The target is a bacterial RelE/StbE replicon stabilization toxin.

Target sequence: MFDFQIAETKNFQKIKQSIDKNVYDKIVNIVYPQLRSNPYFGTNIKKLKGKFEGYYRYRVGNYRLFYLIEDEKVLIVVTDFRHRQNAYG

Starting antibody Fv, with heavy (HC) and light (LC) chains each numbered sequentially: VH: QVKLQQSGAEFVKAGASVKLSCKTSGYNFTNSTMHWVKQSPGQGLEWIGEIIVVIDLTNYNQKFKGKATLTVDKSSSTAYMHLNSLTSEDSAVYYCTSDYRLSFSWGQGTTVTVSS VL: DIELTQSPLSLPVSLGDQASISCTSSQSLDDEYDEASLHWYLQKPGQSPKLLIYTTSDRYSGVPDRFSGSGSGTDFTLKISRVEAADLGIYFCSQADDGTKTFGGGTKLEIK

A model of the two together, with the target as the first chain:
Amino acid sequence: MFDFQIAETKNFQKIKQSIDKNVYDKIVNIVYPQLRSNPYFGTNIKKLKGKFEGYYRYRVGNYRLFYLIEDEKVLIVVTDFRHRQNAYG
Amino acid sequence: QVKLQQSGAEFVKAGASVKLSCKTSGYNFTNSTMHWVKQSPGQGLEWIGEIIVVIDLTNYNQKFKGKATLTVDKSSSTAYMHLNSLTSEDSAVYYCTSDYRLSFSWGQGTTVTVSS
Amino acid sequence: DIELTQSPLSLPVSLGDQASISCTSSQSLDDEYDEASLHWYLQKPGQSPKLLIYTTSDRYSGVPDRFSGSGSGTDFTLKISRVEAADLGIYFCSQADDGTKTFGGGTKLEIK
Repeated sequence: MFDFQIAETKNFQKIKQSIDKNVYDKIVNIVYPQLRSNPYFGTNIKKLKGKFEGYYRYRVGNYRLFYLIEDEKVLIVVTDFRHRQNAYG
Repeated sequence: QVKLQQSGAEFVKAGASVKLSCKTSGYNFTNSTMHWVKQSPGQGLEWIGEIIVVIDLTNYNQKFKGKATLTVDKSSSTAYMHLNSLTSEDSAVYYCTSDYRLSFSWGQGTTVTVSS
Repeated sequence: DIELTQSPLSLPVSLGDQASISCTSSQSLDDEYDEASLHWYLQKPGQSPKLLIYTTSDRYSGVPDRFSGSGSGTDFTLKISRVEAADLGIYFCSQADDGTKTFGGGTKLEIK
């Protein structure tokens, strides 16, 4: 059984350039391994609804990392990274 | 077939320590999260903590910090929980439970009985 | 910590009845765009708990459609449309939020 792979959208690649180094290090070293391990469940993971139906988010302090799960491809598509106050706007 | 096989019952004196094991098979243990849950007689379930196996990262319920220590042995696909300084209030059934993708599996439980 | 309160503590039923179990949280578990990470388990006598419902309303693999979950905010409900003997046992709700997990105190579904 293959591990999930991480793919990043062009939108996330742009956002990545402005993320504080400490936060980005947490994403790469802690968040991504957890998502590869299980993108469906975790104490920082929530399934989204409404206009974001189909998305999940991972809580990184005051930020939210948004992603999709393409289960048949065993792929996690990281799409966005937003501050909690404007995460859904 | 996913299987979580827990170690046998423990009968120990107050003040002692115990190390419980949870041997797994039938899934990718390394790419999973192992949780431990306490069930006291006639009471509900209490989450003790979790270990994210791939990065060996633990998160504890504050109530169990200092009481429980979670570890894993990836080569044997086995999770462990060490409970120290046992009291009669630690007498309970302890479950390991694993989540792996959309699969949730529970061990059969280990009874710990602490005598004064 | 988020506390979960289940009601009733004991629910006597006849086979074929509808059963309804409540789980109330001390804090809201969702918002406009989040699903509550509110789950339901059944523990049959002598067995470990088994997951029935995850994320408020999603049935776990192999769970019959007579089980349904609903709710939002602080108030959540598990319904069993036609109780069968296999449904008897203790039901627990749980939540996973803010890096912690808590369980409700349990509801025993038993025959009248």

Every structure and binding outcome here comes from prediction rather than measurement.

Q: How would binding to the target shift if the binder took on LC Y33S/E35D?

A: It is predicted to weaken. In CDR-L1, LC Y33 rests against target K51, F52 and Y88, whereas the small serine reaches only Y88. LC D35 trades the glutamate's packing on target K47 and K49 for a salt bridge to K49, while LC D30 loses its own bridge to that lysine. Both positions keep their backbone hydrogen bonds, so lost side-chain packing may be the cost. The starting design stays.

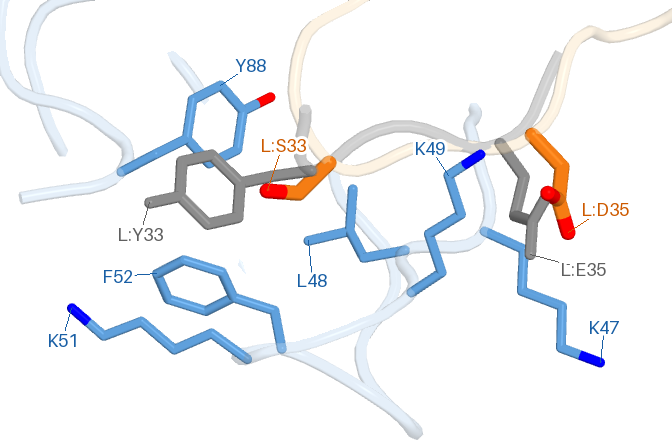
LC Y33S/E35D beside target K47, K49, F52 and Y88, with old side chains gray, new ones orange and target residues blue. Dashes in these pictures mark polar contacts in a single prediction; some don't hold up in repeat predictions, and the text doesn't count them.

Q: Could you assess whether HC E50H/L102I with LC Y33I makes a better or a worse binder?

A: A worse one, by prediction. HC H50 in CDR-H2 loses the glutamate's hydrogen bond to target T43, and LC I33 gives up target K51 and F52. HC I102 in CDR-H3 lies against target Y40 and F41 as leucine did. The first two changes are the likelier culprits, though neither is tested alone.

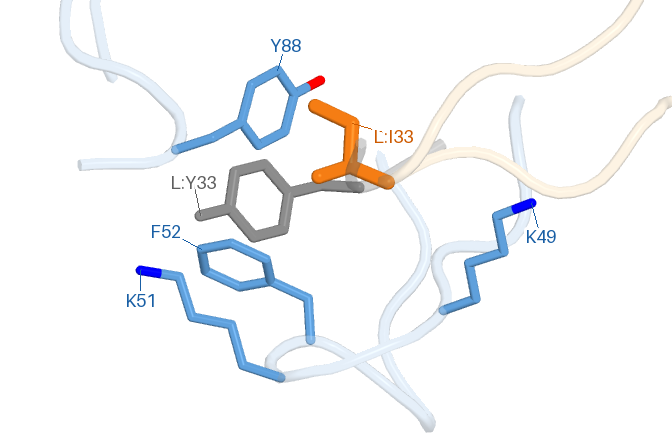
LC Y33I near target K49, K51, F52 and Y88.

Q: Suppose HC R101L and LC Y54R were introduced. What would happen to binding?

A: It would probably weaken greatly, and the model cannot place this mutant reliably on the target. HC R101 in CDR-H3 had packed against target M1, F4 and Y40 and hydrogen-bonded to the F2 backbone, a bond leucine's side chain cannot make. Framework residue LC Y54 had offered an aromatic surface to target F41. Either loss could matter, and the starting design is kept.

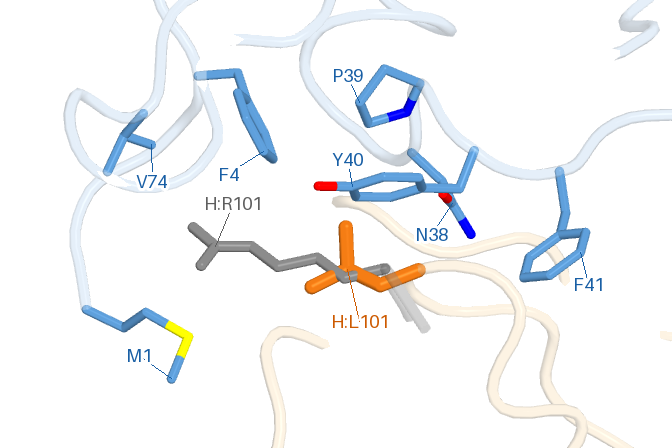
HC R101L laid onto the earlier design's pose, near target M1, F4, Y40 and F41.

Q: How does HC L102K with LC D98N/K101M look for binding?

A: Promising: predicted binding improves. HC K102 leaves target F41 but keeps its hydrocarbon stem against Y40 and forms a salt bridge with D71. In CDR-L3, LC N98 replaces a salt bridge to target R59 with a hydrogen bond and adds a backbone bond to T43. LC M101 settles against T43, where lysine had no lasting contact. The credit cannot be divided, and all three carry forward in the best design so far.

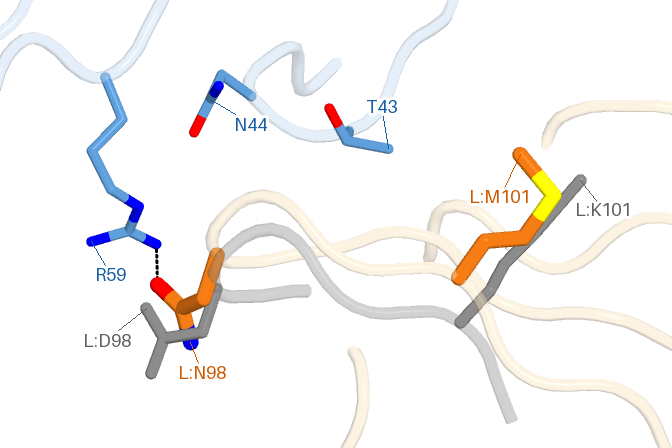
LC D98N/K101M beside target T43, N44 and R59.

Q: Does LC D97T reduce the binder's affinity for the target?

A: No, predicted affinity stays about level. LC D97 in CDR-L3 forms salt bridges with target K46 and R59, while threonine only brushes T43 and K46. The contacts do not explain why this costs so little, although water can offset much of a salt bridge's benefit. The aspartate stays.

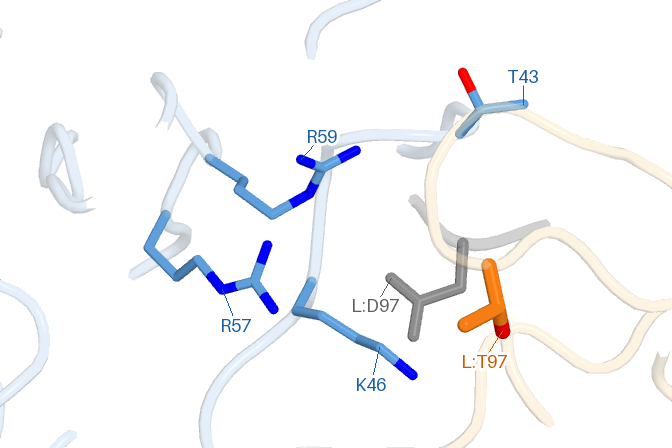
LC D97T near target T43, K46, R57 and R59.

Q: How would binding shift if the binder took on LC E32Q?

A: It would probably not shift. Glutamate and glutamine at this CDR-L1 position both only graze target K49, so the charge seems to contribute little. The substitution is not kept.

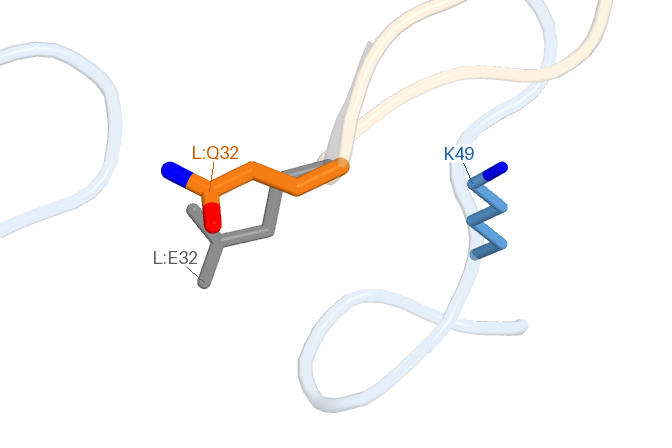
LC E32Q beside target K49.

Q: Would you judge that HC T33S makes a better or a worse binder?

A: Neither; the prediction stays comparable. HC T33 in CDR-H1 hydrogen-bonds to target S37, and serine, despite keeping a hydroxyl, holds no stable contact. Gains elsewhere, including a restored bond from HC E50 to target T43, may compensate. Threonine remains.

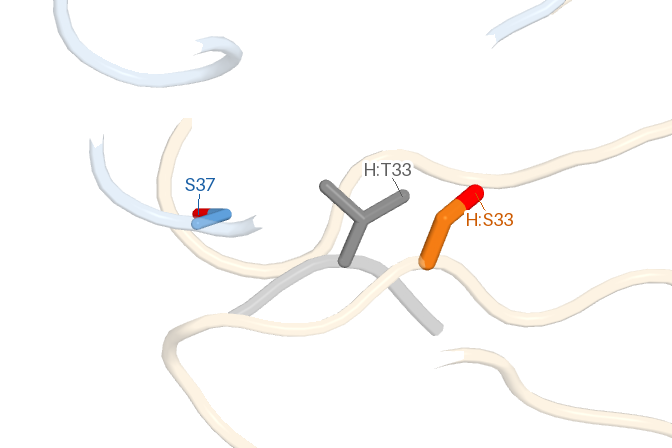
HC T33S beside target S37.

Q: Suppose HC D99T and LC S37D/D97H were introduced. What would happen to binding?

A: It would probably weaken. HC T99 in CDR-H3 largely loses the aspartate's packing on target N38. LC D37 in CDR-L1 touches target K46 but drops the serine's hydrogen bond to the I45 backbone. LC H97 swaps two salt bridges for a hydrogen bond and packing with target K46. Since LC D97T lost those bridges at little cost, the other changes look more suspect. None is kept.

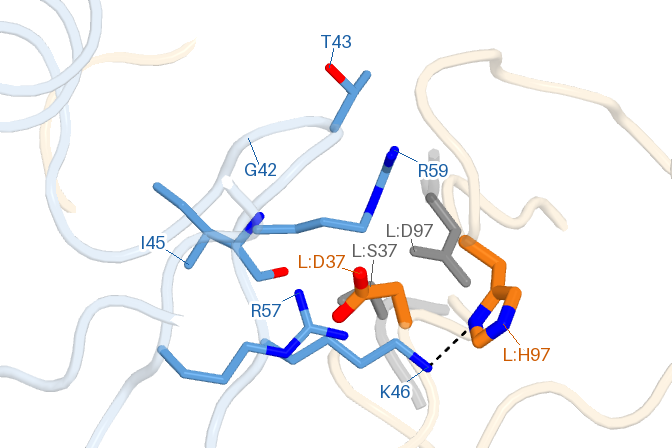
LC S37D/D97H among target I45, K46, R57 and R59.

Q: How does LC Y33V/E35D look for binding?

A: Poor; modelled binding deteriorates. LC V33 still touches target F52 and Y88, but the shorter LC D35 loses its packing on K47 and K49, this time with no salt bridge in return. Both mutants containing LC E35D rank lower, suggesting that this position needs reach, though each also changes LC Y33. The best design so far stands.

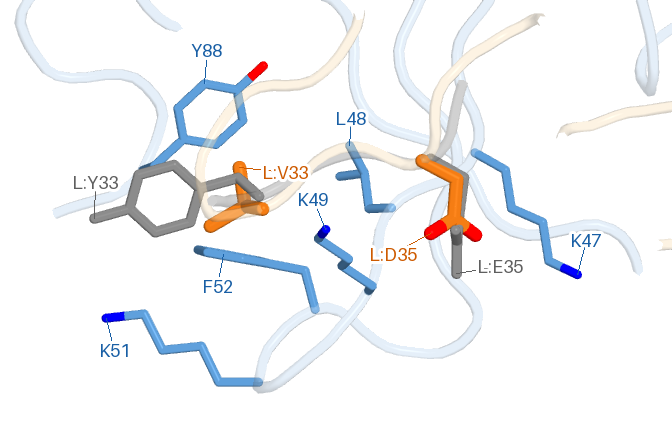
LC Y33V/E35D near target K47, K49, F52 and Y88.

Q: Does HC K102R reduce the binder's affinity?

A: No, it is expected to leave it much as it is. Arginine preserves the packing on target Y40 and the salt bridge to D71, and adds a hydrogen bond to Y40 without clear benefit. Either long, positive side chain appears to suit this spot, and lysine stays.

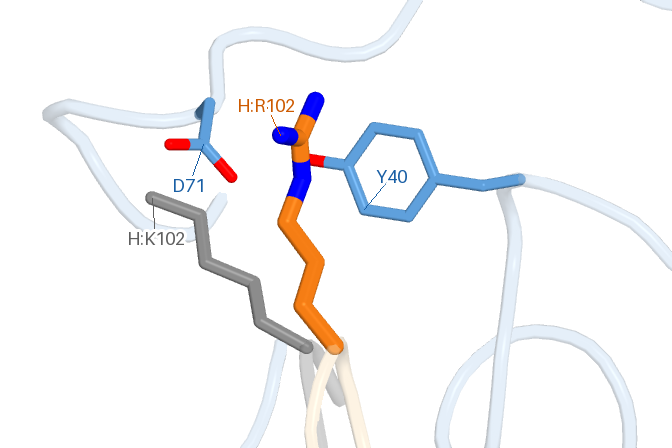
HC K102R beside target Y40 and D71.

Q: How would binding shift if the binder took on HC E50S/Y100L and LC Y33T?

A: It would probably hold steady. HC E50 is by now only marginally in contact, so serine forfeits little. HC L100 in CDR-H3 loses the tyrosine's contacts with target M1 and D3, and LC T33 loses F52. New hydrogen bonds, from HC T33 to target Q34 and LC D34 to target Y88, may offset this. The mutant is set aside.

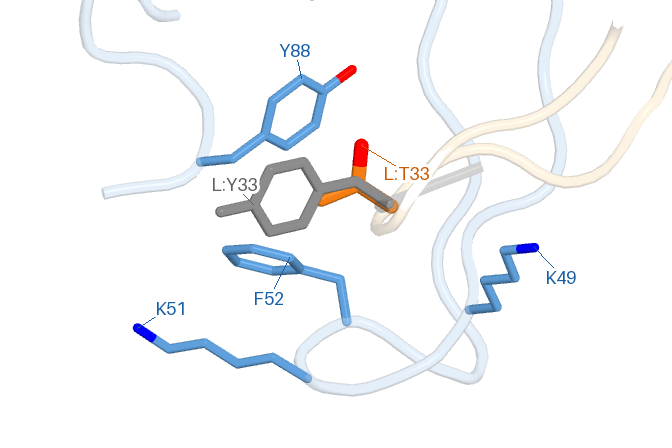
LC Y33T near target K49, K51, F52 and Y88.

Q: Could you assess whether LC M101T makes a better or a worse binder?

A: Neither; it is predicted to be comparable. The shorter threonine scarcely reaches target T43, which methionine packs against. That contact therefore seems a minor part of the earlier three-substitution gain. Methionine is retained.

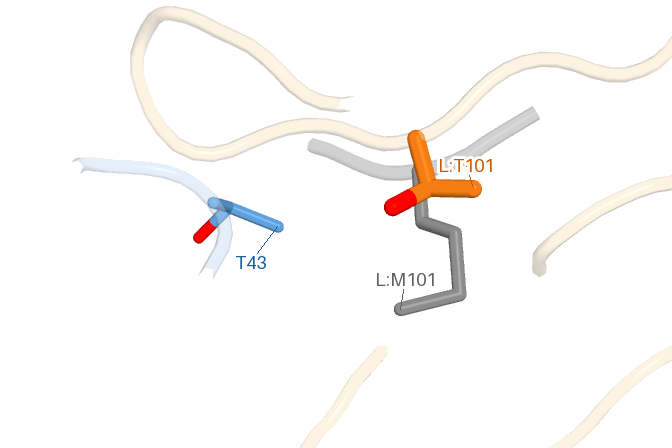
LC M101T beside target T43.

Q: Suppose HC F104Y and LC Y33F were introduced. What would happen to binding?

A: Probably little change, although the modelled pose moves. HC Y104 in CDR-H3 loses the phenylalanine's contact with target F41. LC F33 gives up the backbone bond to target K49 and lies against F52, F66 and A87, a nonpolar setting that suits a ring without a hydroxyl. Gains and losses may cancel, and neither substitution is kept.

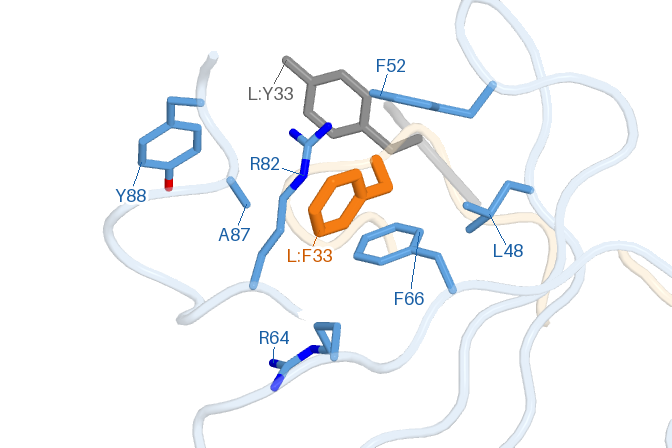
LC Y33F among target F52, F66, A87 and Y88.

Q: How does LC S37F/G99L look for binding?

A: Poor; predicted binding falls. LC F37 spreads over target F41, I45, K46 and K47 but cannot make the serine's bond to the I45 backbone. LC L99 in CDR-L3 keeps its backbone bond to target T43 and adds contact with N44. More contact is no help here, perhaps because of crowding or the lost hydrogen bond, which LC S37D also removed. Both substitutions are dropped.

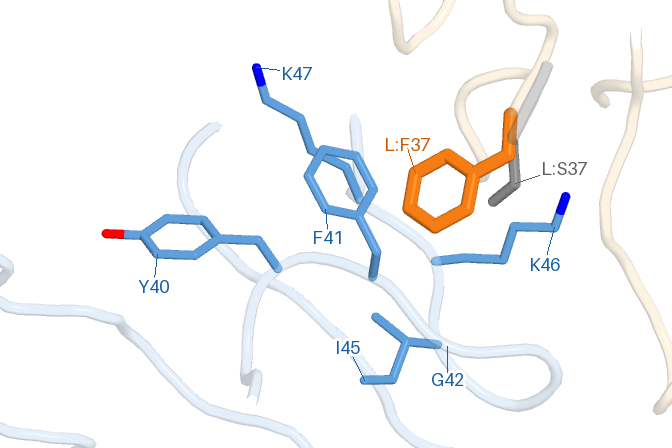
LC S37F near target F41, I45, K46 and K47.

Q: Does HC D99E reduce the binder's affinity?

A: No, it raises the predicted affinity. Glutamate keeps the charge and is one carbon longer, yet it only skims target N38, F41 and G42, where aspartate packed on N38. HC E50 regains its bond to target T43, but that also happens in mutants that do not improve, so the contacts leave the gain unexplained. This becomes the best design so far.

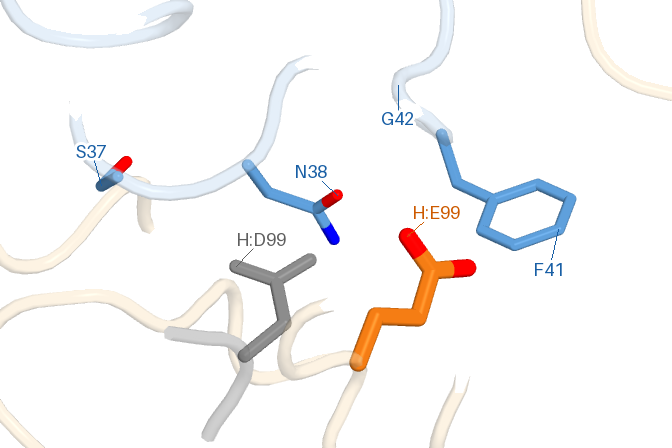
HC D99E near target S37, N38, F41 and G42.

Q: How would binding shift if the binder took on HC L57K and LC E35Y?

A: It would probably strengthen. HC K57 in CDR-H2 packs against target I30, which leucine hardly reached. LC Y35 keeps the backbone bond to target K47, covers L48 as well as K47 and K49, and hydrogen-bonds to E53. A ring tipped with a hydroxyl plausibly suits lysine stems with an acid nearby, though neither substitution is tested alone. Both join the best design so far.

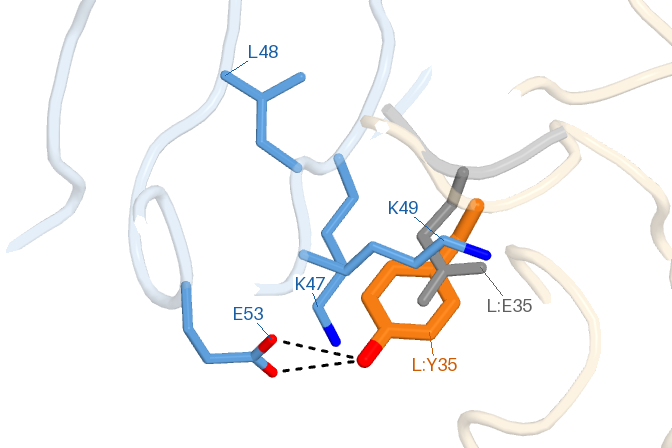
LC E35Y beside target K47, L48, K49 and E53.

Q: Would you judge that LC Y33D/D34Q/T55Q makes a better or a worse binder?

A: A worse one, according to the model. LC Q34 adds packing on target L48 and Y88 and hydrogen bonds to R57 and Y88. LC Q55 in CDR-L2 gains target F41 and a bond to the Y40 backbone. However, LC D33 loses target F52, and LC S37 loses its bond to the I45 backbone. Those losses, or a charge placed beside aromatic rings, may outweigh the additions. The mutant is not kept.

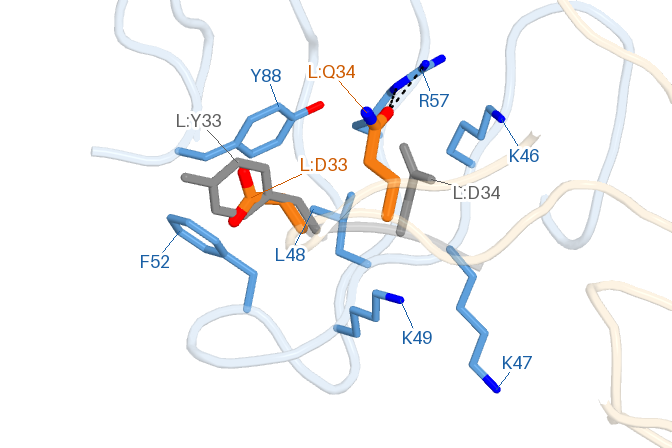
LC Y33D/D34Q among target K46, L48, F52, R57 and Y88.

The best design overall carries HC L57K/D99E/L102K and LC E35Y/D98N/K101M. It is predicted to bind far better than the starting design, with a confidently modelled interface.

Final sequence: VH: QVKLQQSGAEFVKAGASVKLSCKTSGYNFTNSTMHWVKQSPGQGLEWIGEIIVVIDKTNYNQKFKGKATLTVDKSSSTAYMHLNSLTSEDSAVYYCTSEYRKSFSWGQGTTVTVSS VL: DIELTQSPLSLPVSLGDQASISCTSSQSLDDEYDYASLHWYLQKPGQSPKLLIYTTSDRYSGVPDRFSGSGSGTDFTLKISRVEAADLGIYFCSQADNGTMTFGGGTKLEIK

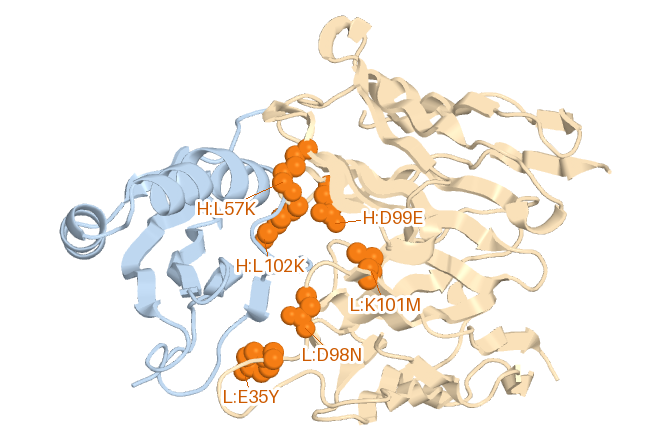
The whole final complex, with the target pale blue, the binder pale orange and side chains that differ from the start as orange spheres.

Q: What does this target want from a binder?

A: On the heavy chain, the predictions favor arginine at HC 101 against target F2, F4 and V74, and a long, positive side chain at HC 102 spanning Y40 and D71. They prefer glutamate to aspartate at HC 99, beside target N38. HC I52, V54, I55 and the stem of K57 cover target I30, P33 and Q34, while polar HC N28 and N31 meet D3.

On the light chain, they favor aromatic LC Y54 against target F41, and backbone bonds from LC Y33 and Y35 to K49 and K47, with the two rings covering neighboring side chains. Small, hydroxyl-bearing LC S37 bonds to the target I45 backbone, LC D58 pairs with K47, and LC N98 links T43 and R59. HC 33 and LC 32, 97 and 101 each tolerate the one single substitution tried.

The predictions argue most strongly against replacing HC R101 and LC Y54 together. They also disfavor mutants that shorten LC 35 to aspartate or put an acid or a bulky ring at LC 37, although that evidence comes only from combined substitutions. Additional contacts alone are a poor guide to predicted binding on this target.